Designing a minibinder for a Ger(x)C family protein

The target is a Ger(x)C family spore germination C-terminal domain-containing protein from Niallia sp. FSL R7-0271, possibly a single domain of it. Its site combines helices with neighboring loops. All structures and binding effects described here are computed predictions, not measurements.

Target sequence: MAVFKMGKLAGYANLNEVRDMLFVQGKIKNTVLTAKCEKSEKRFGYHITHTKTKITAKETNGIPKFYIKIKTEGYLEGNNCLENISEAGAFEGLEKAMNDRMEESIKKFIVKTKEEFNADIFGLGESLREQDYQHFKKYKDTWDDGYAKAEIYIDFNSEIKRAGLRKNPYLMKK

Starting binder, 74 residues: HNDSEEREERIEEALELLSEFLEAFKRLREQGKFNRRVTRMFKAMLDKVAKVMDNGDAAALEEMRKILEELESQ

Here is the predicted structure of the unmutated complex.
Amino acid sequence: MAVFKMGKLAGYANLNEVRDMLFVQGKIKNTVLTAKCEKSEKRFGYHITHTKTKITAKETNGIPKFYIKIKTEGYLEGNNCLENISEAGAFEGLEKAMNDRMEESIKKFIVKTKEEFNADIFGLGESLREQDYQHFKKYKDTWDDGYAKAEIYIDFNSEIKRAGLRKNPYLMKK
Amino acid sequence: HNDSEEREERIEEALELLSEFLEAFKRLREQGKFNRRVTRMFKAMLDKVAKVMDNGDAAALEEMRKILEELESQ
């Protein structure tokens, strides 16, 4: 449950939601994400240093569909989850936990904005216009209606680099 | 206070400015005044907030204030 703070944080202004906006728009470069470990209430940190967002769009059976693929890479910034981080594949559980968390967060955020604005505030329709114009052209003056029935799929990918474990203390980052 | 505190303060202000922008944006939508210019201003706001979040960029924060003033003057 989001905590109401001074009215001005009514679900759009908190850091998580701004970050979600920036991921969808492909405008985020550096951020630190946290997530719970797969098997405990402890947490780990993931310092993203590179992000790429790709949106593909098509209409199938009268339904606009948007596939938002967000690929990230970065370094583990805190590890309260794993005892043995030197093994190949050690990060797969952390990456999955982060992917699942972020896919859920971004999907909930997009749905919230869709319901609250009744409009395509992120301009996803431009992707449909560019990539599937034959289906898009029937929406020229009615895209709000097309967007209302659109299906949105989030694919978040985390690549935690091993090289940063020993050489990325926060004091070396300026 | 120090540079870390200044950065955090700028990030907090950027979040507040974006929130105010979105409230005004929603009001314009409800009034039928939602258009391509307003959408471009939103994208510019997101460009600037990204810079503030990345490095506490004071110039980007000032640009956010200007963009919000422009939107609210409608």

On one side of the site, the target presents nonpolar L15, V18, M21 and L22, with K27 nearby. On the other, F117 leads into a loop running from N118 to G123. The binder lays two helices across this surface. Each variant is compared with the current lead, initially the starting design, and all mutations are in the binder.

The first variant combines S19N in helix 1 with K43N in helix 2, and the modelled interface improves. S19 only grazes the target, whereas N19 hydrogen-bonds to the backbone of target Y12 and A13. N43 replaces a loosely engaged lysine and hydrogen-bonds to target K27. Asparagine's amide suits both polar settings, though the credit cannot be divided. Both mutations are carried forward.

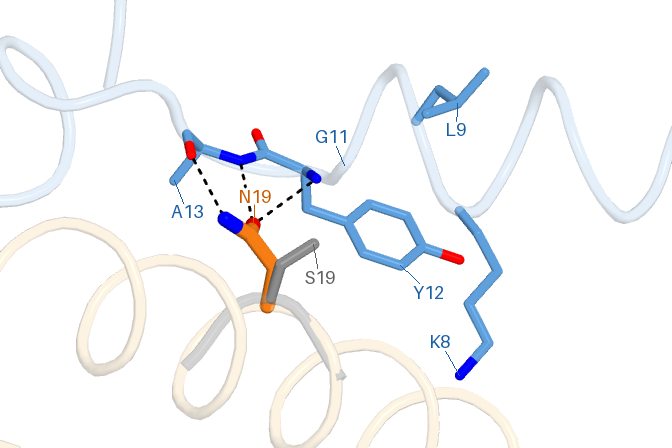
S19N beside target G11, Y12 and A13, with the old side chain gray, the new one orange and target residues blue. Each close-up shows one of several predicted models, with close polar atoms joined by dashes; a bond that most other predictions lack is treated as absent in the text.

With E23A in helix 1 and M53L in helix 2, the modelled interface improves. A23 gives up the glutamate's packing on target Y12, while L53 rests on target L15 as methionine did. Less flexible leucine may be easier to hold in place, but the contacts do not explain the gain. Both join the current lead.

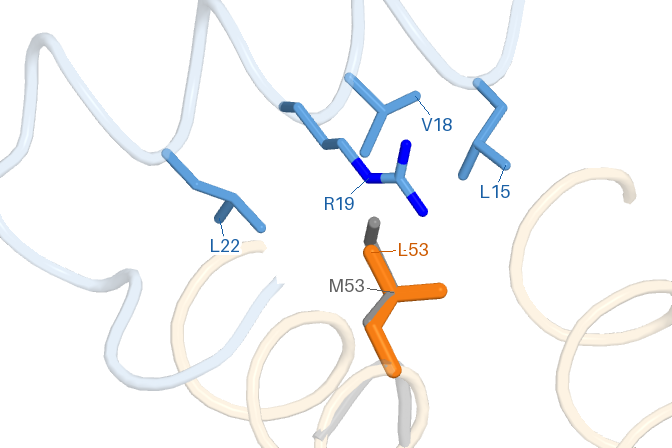
M53L with target L15, V18 and L22.

Next come T39Y and L53T, both in helix 2, and the modelled interface deteriorates. Y39 reaches further than threonine, packing on target I121 and hydrogen-bonding to the D120 backbone. Small, polar T53, however, hardly reaches target L15. Losing that nonpolar contact may outweigh the new ones, and neither mutation is kept.

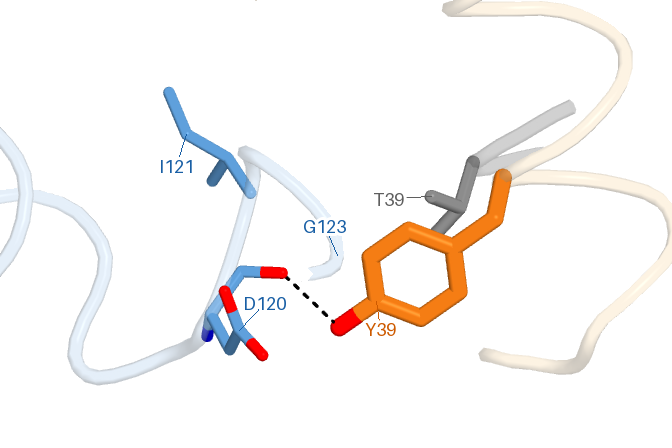
T39Y with target D120, I121 and G123.

F25I, alone in helix 1, improves the modelled interface. Isoleucine keeps the phenylalanine's contact with target F117 but loses I121. Elsewhere, binder F34 gains packing on target D120, and binder V49 loses its packing. The smaller side chain may let the neighboring loop settle differently. I25 enters the current lead.

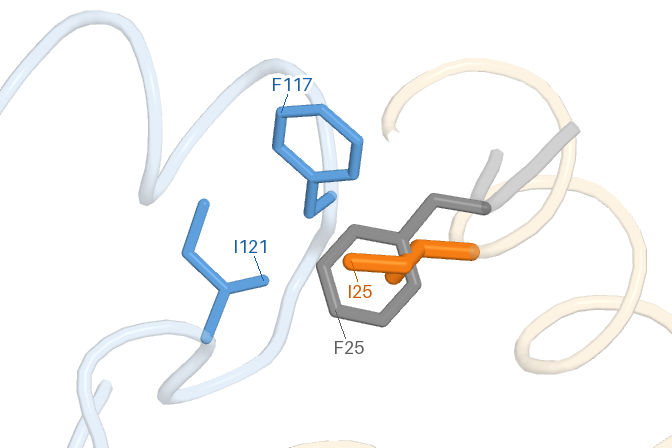
F25I with target F117 and I121.

When L22V in helix 1 accompanies F42Y in helix 2, the modelled interface deteriorates sharply. In the current lead, binder L22 packs against target F117, and F42 against target I121 and F122. The variant has no reliable docking arrangement. Shortening one nonpolar side chain and adding a hydroxyl to the other could each disturb this patch. Both are dropped.

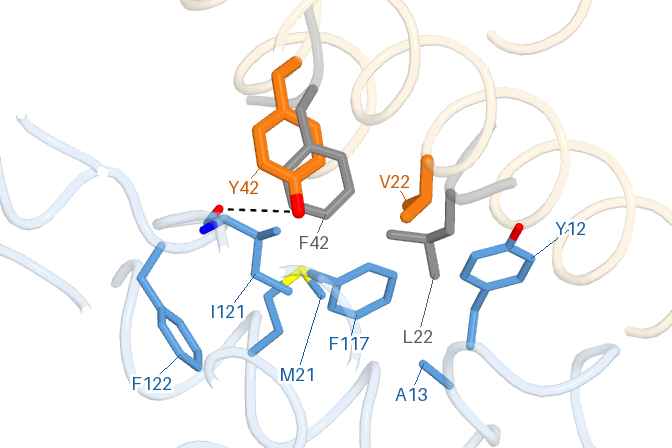
L22V and F42Y with target M21, F117, I121 and F122.

E16P in helix 1 brings a severe deterioration of the modelled interface. E16 has no lasting target contact in the current lead, yet the variant cannot be placed confidently. Proline lacks the backbone NH that a helix needs, so the likely damage is to the binder's own structure. E16 stays.

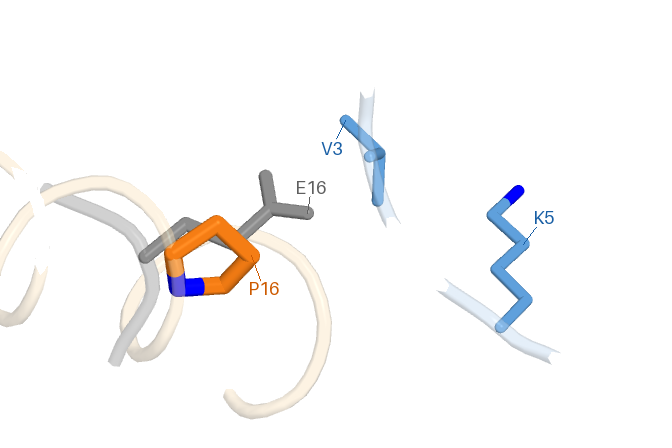
E16P near target V3 and K5.

Pairing E20V in helix 1 with F42Y makes the modelled interface deteriorate greatly. V20 reaches target F4, where glutamate had no steady partner. Y42 trades packing on target I121 and F122 for a hydrogen bond to the I121 backbone, and binder I25 and F34 also lose contacts. Both F42Y variants fare badly, suggesting that a hydroxyl is unwelcome here, although neither isolates it. The pair is discarded.

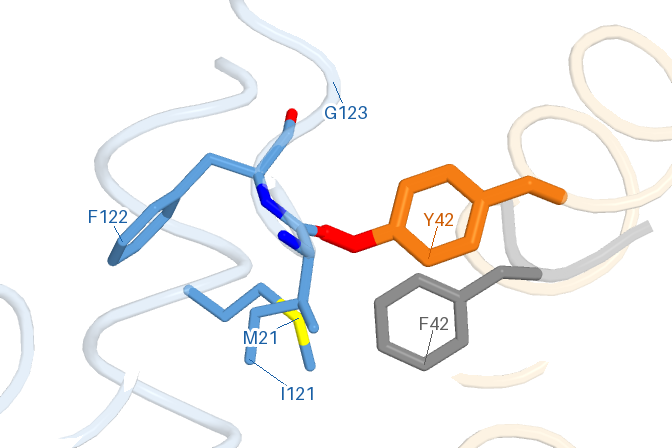
F42Y with target M21, I121, F122 and G123.

T39R in helix 2 leaves the modelled interface essentially unchanged. Like threonine, arginine only skims the target loop around D120, forming no salt bridge with it. Binder R36 loses its salt bridge to target E126, while packing increases along helix 2, perhaps in compensation. T39 is retained.

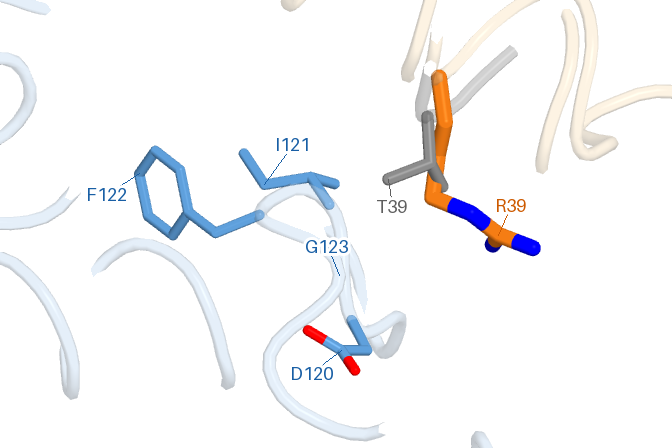
T39R with target D120, I121, F122 and G123.

After L22R and R29Q, both in helix 1, the modelled interface deteriorates drastically, and no dependable pose remains. R22 puts a charge where leucine lay against target F117. Q29 removes the charge that paired R29 with target D144, at a position that also hydrogen-bonds to the N118 backbone. Either could be costly, and neither is kept.

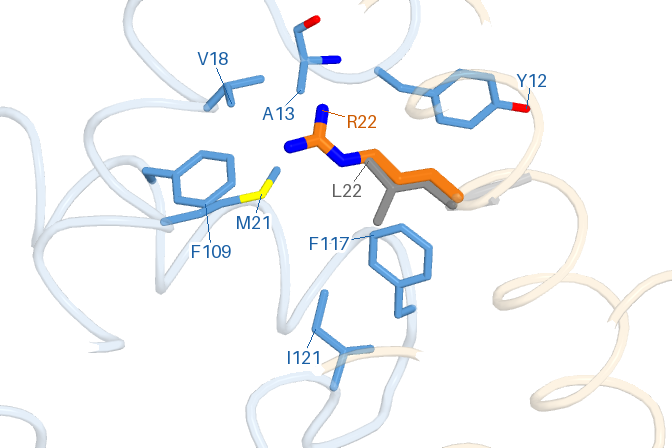
L22R laid onto the earlier design's pose, with target Y12, M21, F117 and I121.

With E16K, the modelled interface holds steady. Neither glutamate nor lysine has a stable target contact from this helix 1 position. Tolerance of a charge reversal supports the inference that proline's problem lies in the backbone. The current lead keeps E16.

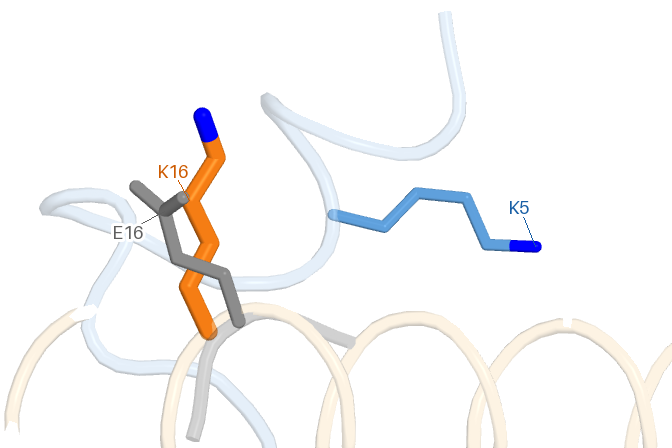
E16K near target K5.

The modelled interface deteriorates with D47R in helix 2. Aspartate forms a salt bridge with target K27, whereas arginine still packs there but sets two positive charges close together. The hydrogen bond from binder N43 to that lysine also disappears. Repulsion replacing attraction is the likely cause, and D47 stays.

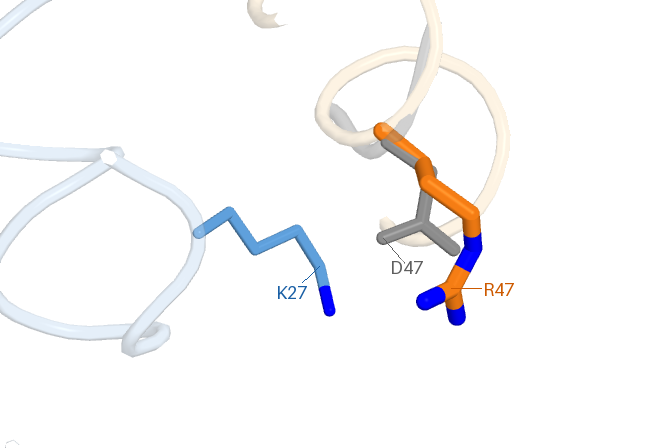
D47R with target K27.

L22A in helix 1 and F42T in helix 2 together cause a steep deterioration of the modelled interface. No confident placement is found. Both shrink large nonpolar side chains, probably leaving target F117, I121 and F122 poorly covered. Neither is carried forward.

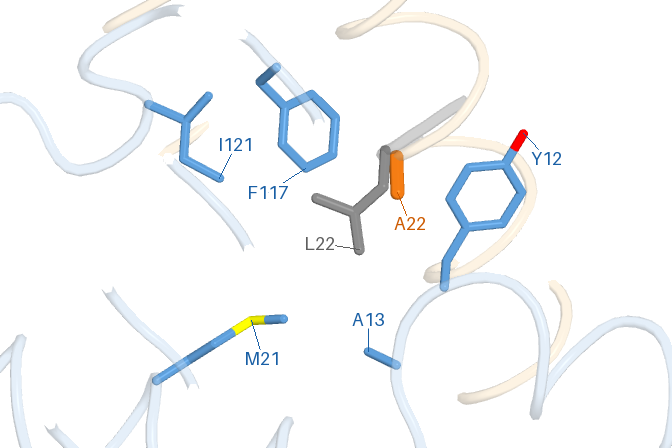
L22A laid onto the earlier design's pose, with target M21, F117 and I121.

Combining F34N in the connecting loop with A50V in helix 2, we see the modelled interface deteriorate. F34 packs across target A119, D120 and I121, while N34 instead hydrogen-bonds to target D144. V50 touches target L22 and K27 just as alanine does. Binder I25 and K26 also lose contact with target F117. Losing the ring is a plausible cause, though valine's bulk may contribute. Both are set aside.

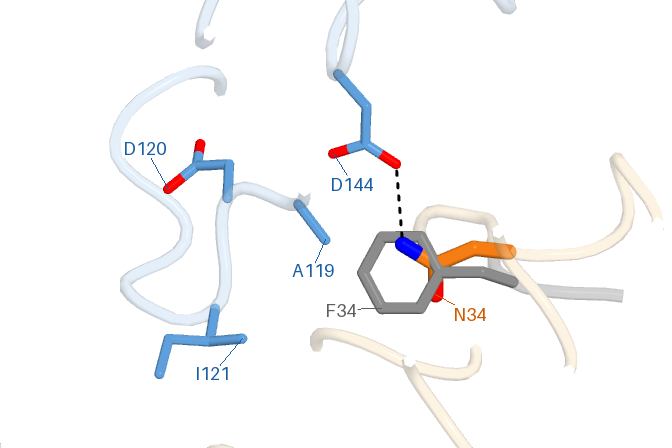
F34N with target A119, D120, I121 and D144.

For L15I in helix 1 with N43K in helix 2, the modelled interface stays about level. Isoleucine preserves leucine's nonpolar packing on target L15 and V18. The restored K43 gives up the hydrogen bond to target K27, so that bond appears dispensable. The current lead stands.

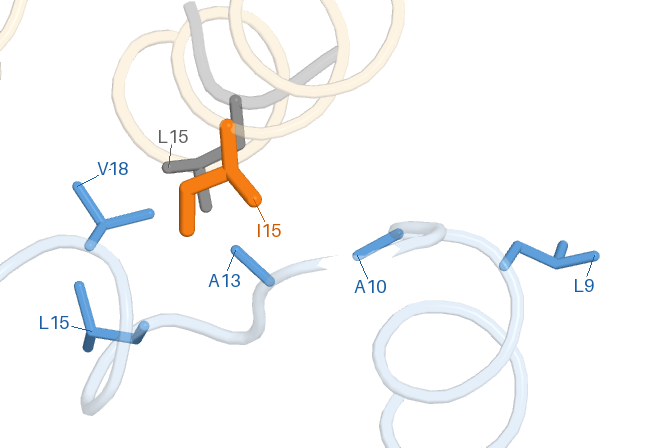
L15I with target A13, L15 and V18.

L18Q in helix 1 makes the modelled interface deteriorate dramatically. L18 packs against target V18 and M21, and with glutamine there the binder finds no credible pose. A polar amide probably cannot be buried comfortably against these nonpolar side chains. L18 remains.

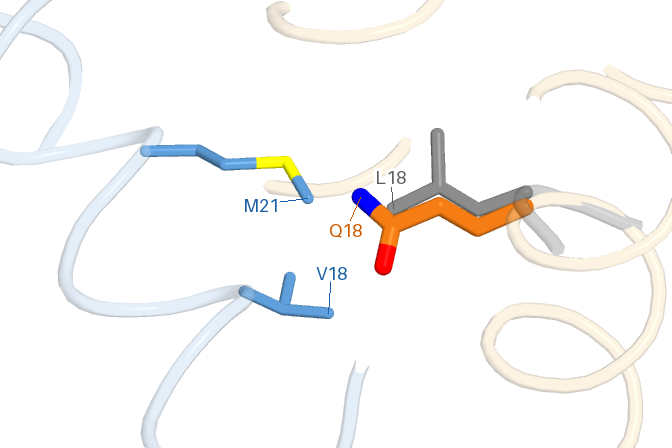
L18Q laid onto the earlier design's pose, with target V18 and M21.

R29K in helix 1 together with N43K yields little change in the modelled interface. K29 preserves arginine's hydrogen bond to the target N118 backbone, its packing on A119 and its salt bridge with D144, suggesting that either long, positive side chain serves. K43 packs on target Q25 instead of bonding to K27. Neither is adopted.

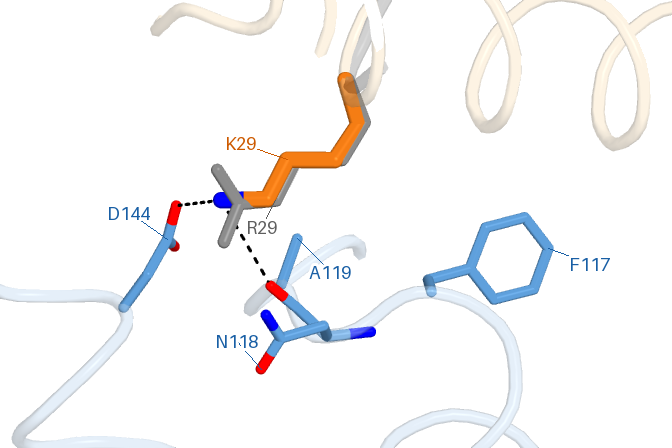
R29K with target F117, N118, A119 and D144.

The best design overall carries S19N, E23A, F25I, K43N and M53L. Its modelled interface is greatly improved over the start and is predicted with confidence.

Final binder: HNDSEEREERIEEALELLNEFLAAIKRLREQGKFNRRVTRMFNAMLDKVAKVLDNGDAAALEEMRKILEELESQ

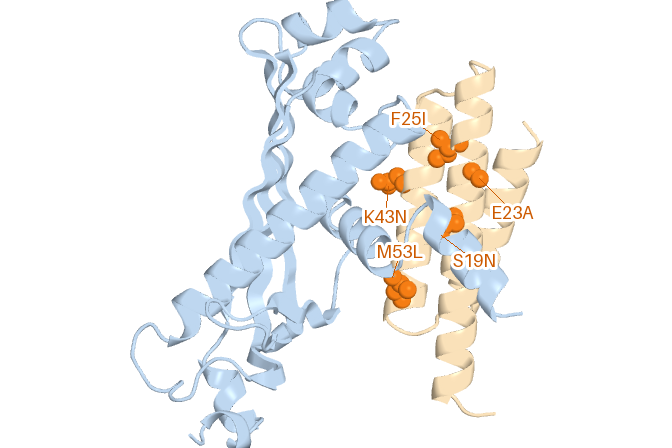
The final complex, with the target pale blue, the binder pale orange and side chains that differ from the start as orange spheres.

The predictions favor a nonpolar core. Binder L18 covers target V18 and M21, with leucine or isoleucine at 15 and L53 against target L15. Binder L46 and A50 meet target L22 and K27. Against target F117, isoleucine is preferred to phenylalanine at binder position 25. Binder L22, F34 and F42 also appear to matter on F117 and the following loop, although they are only changed in pairs of mutations.

Around this core, the predictions favor aspartate at binder position 47 for target K27, and arginine or lysine at 29 for target D144. Binder N19 suits the target backbone at A13, while 43 accepts asparagine or lysine. They argue against proline within helix 1, a positive charge at 47, and trading core packing for polar groups, even ones that make new hydrogen bonds.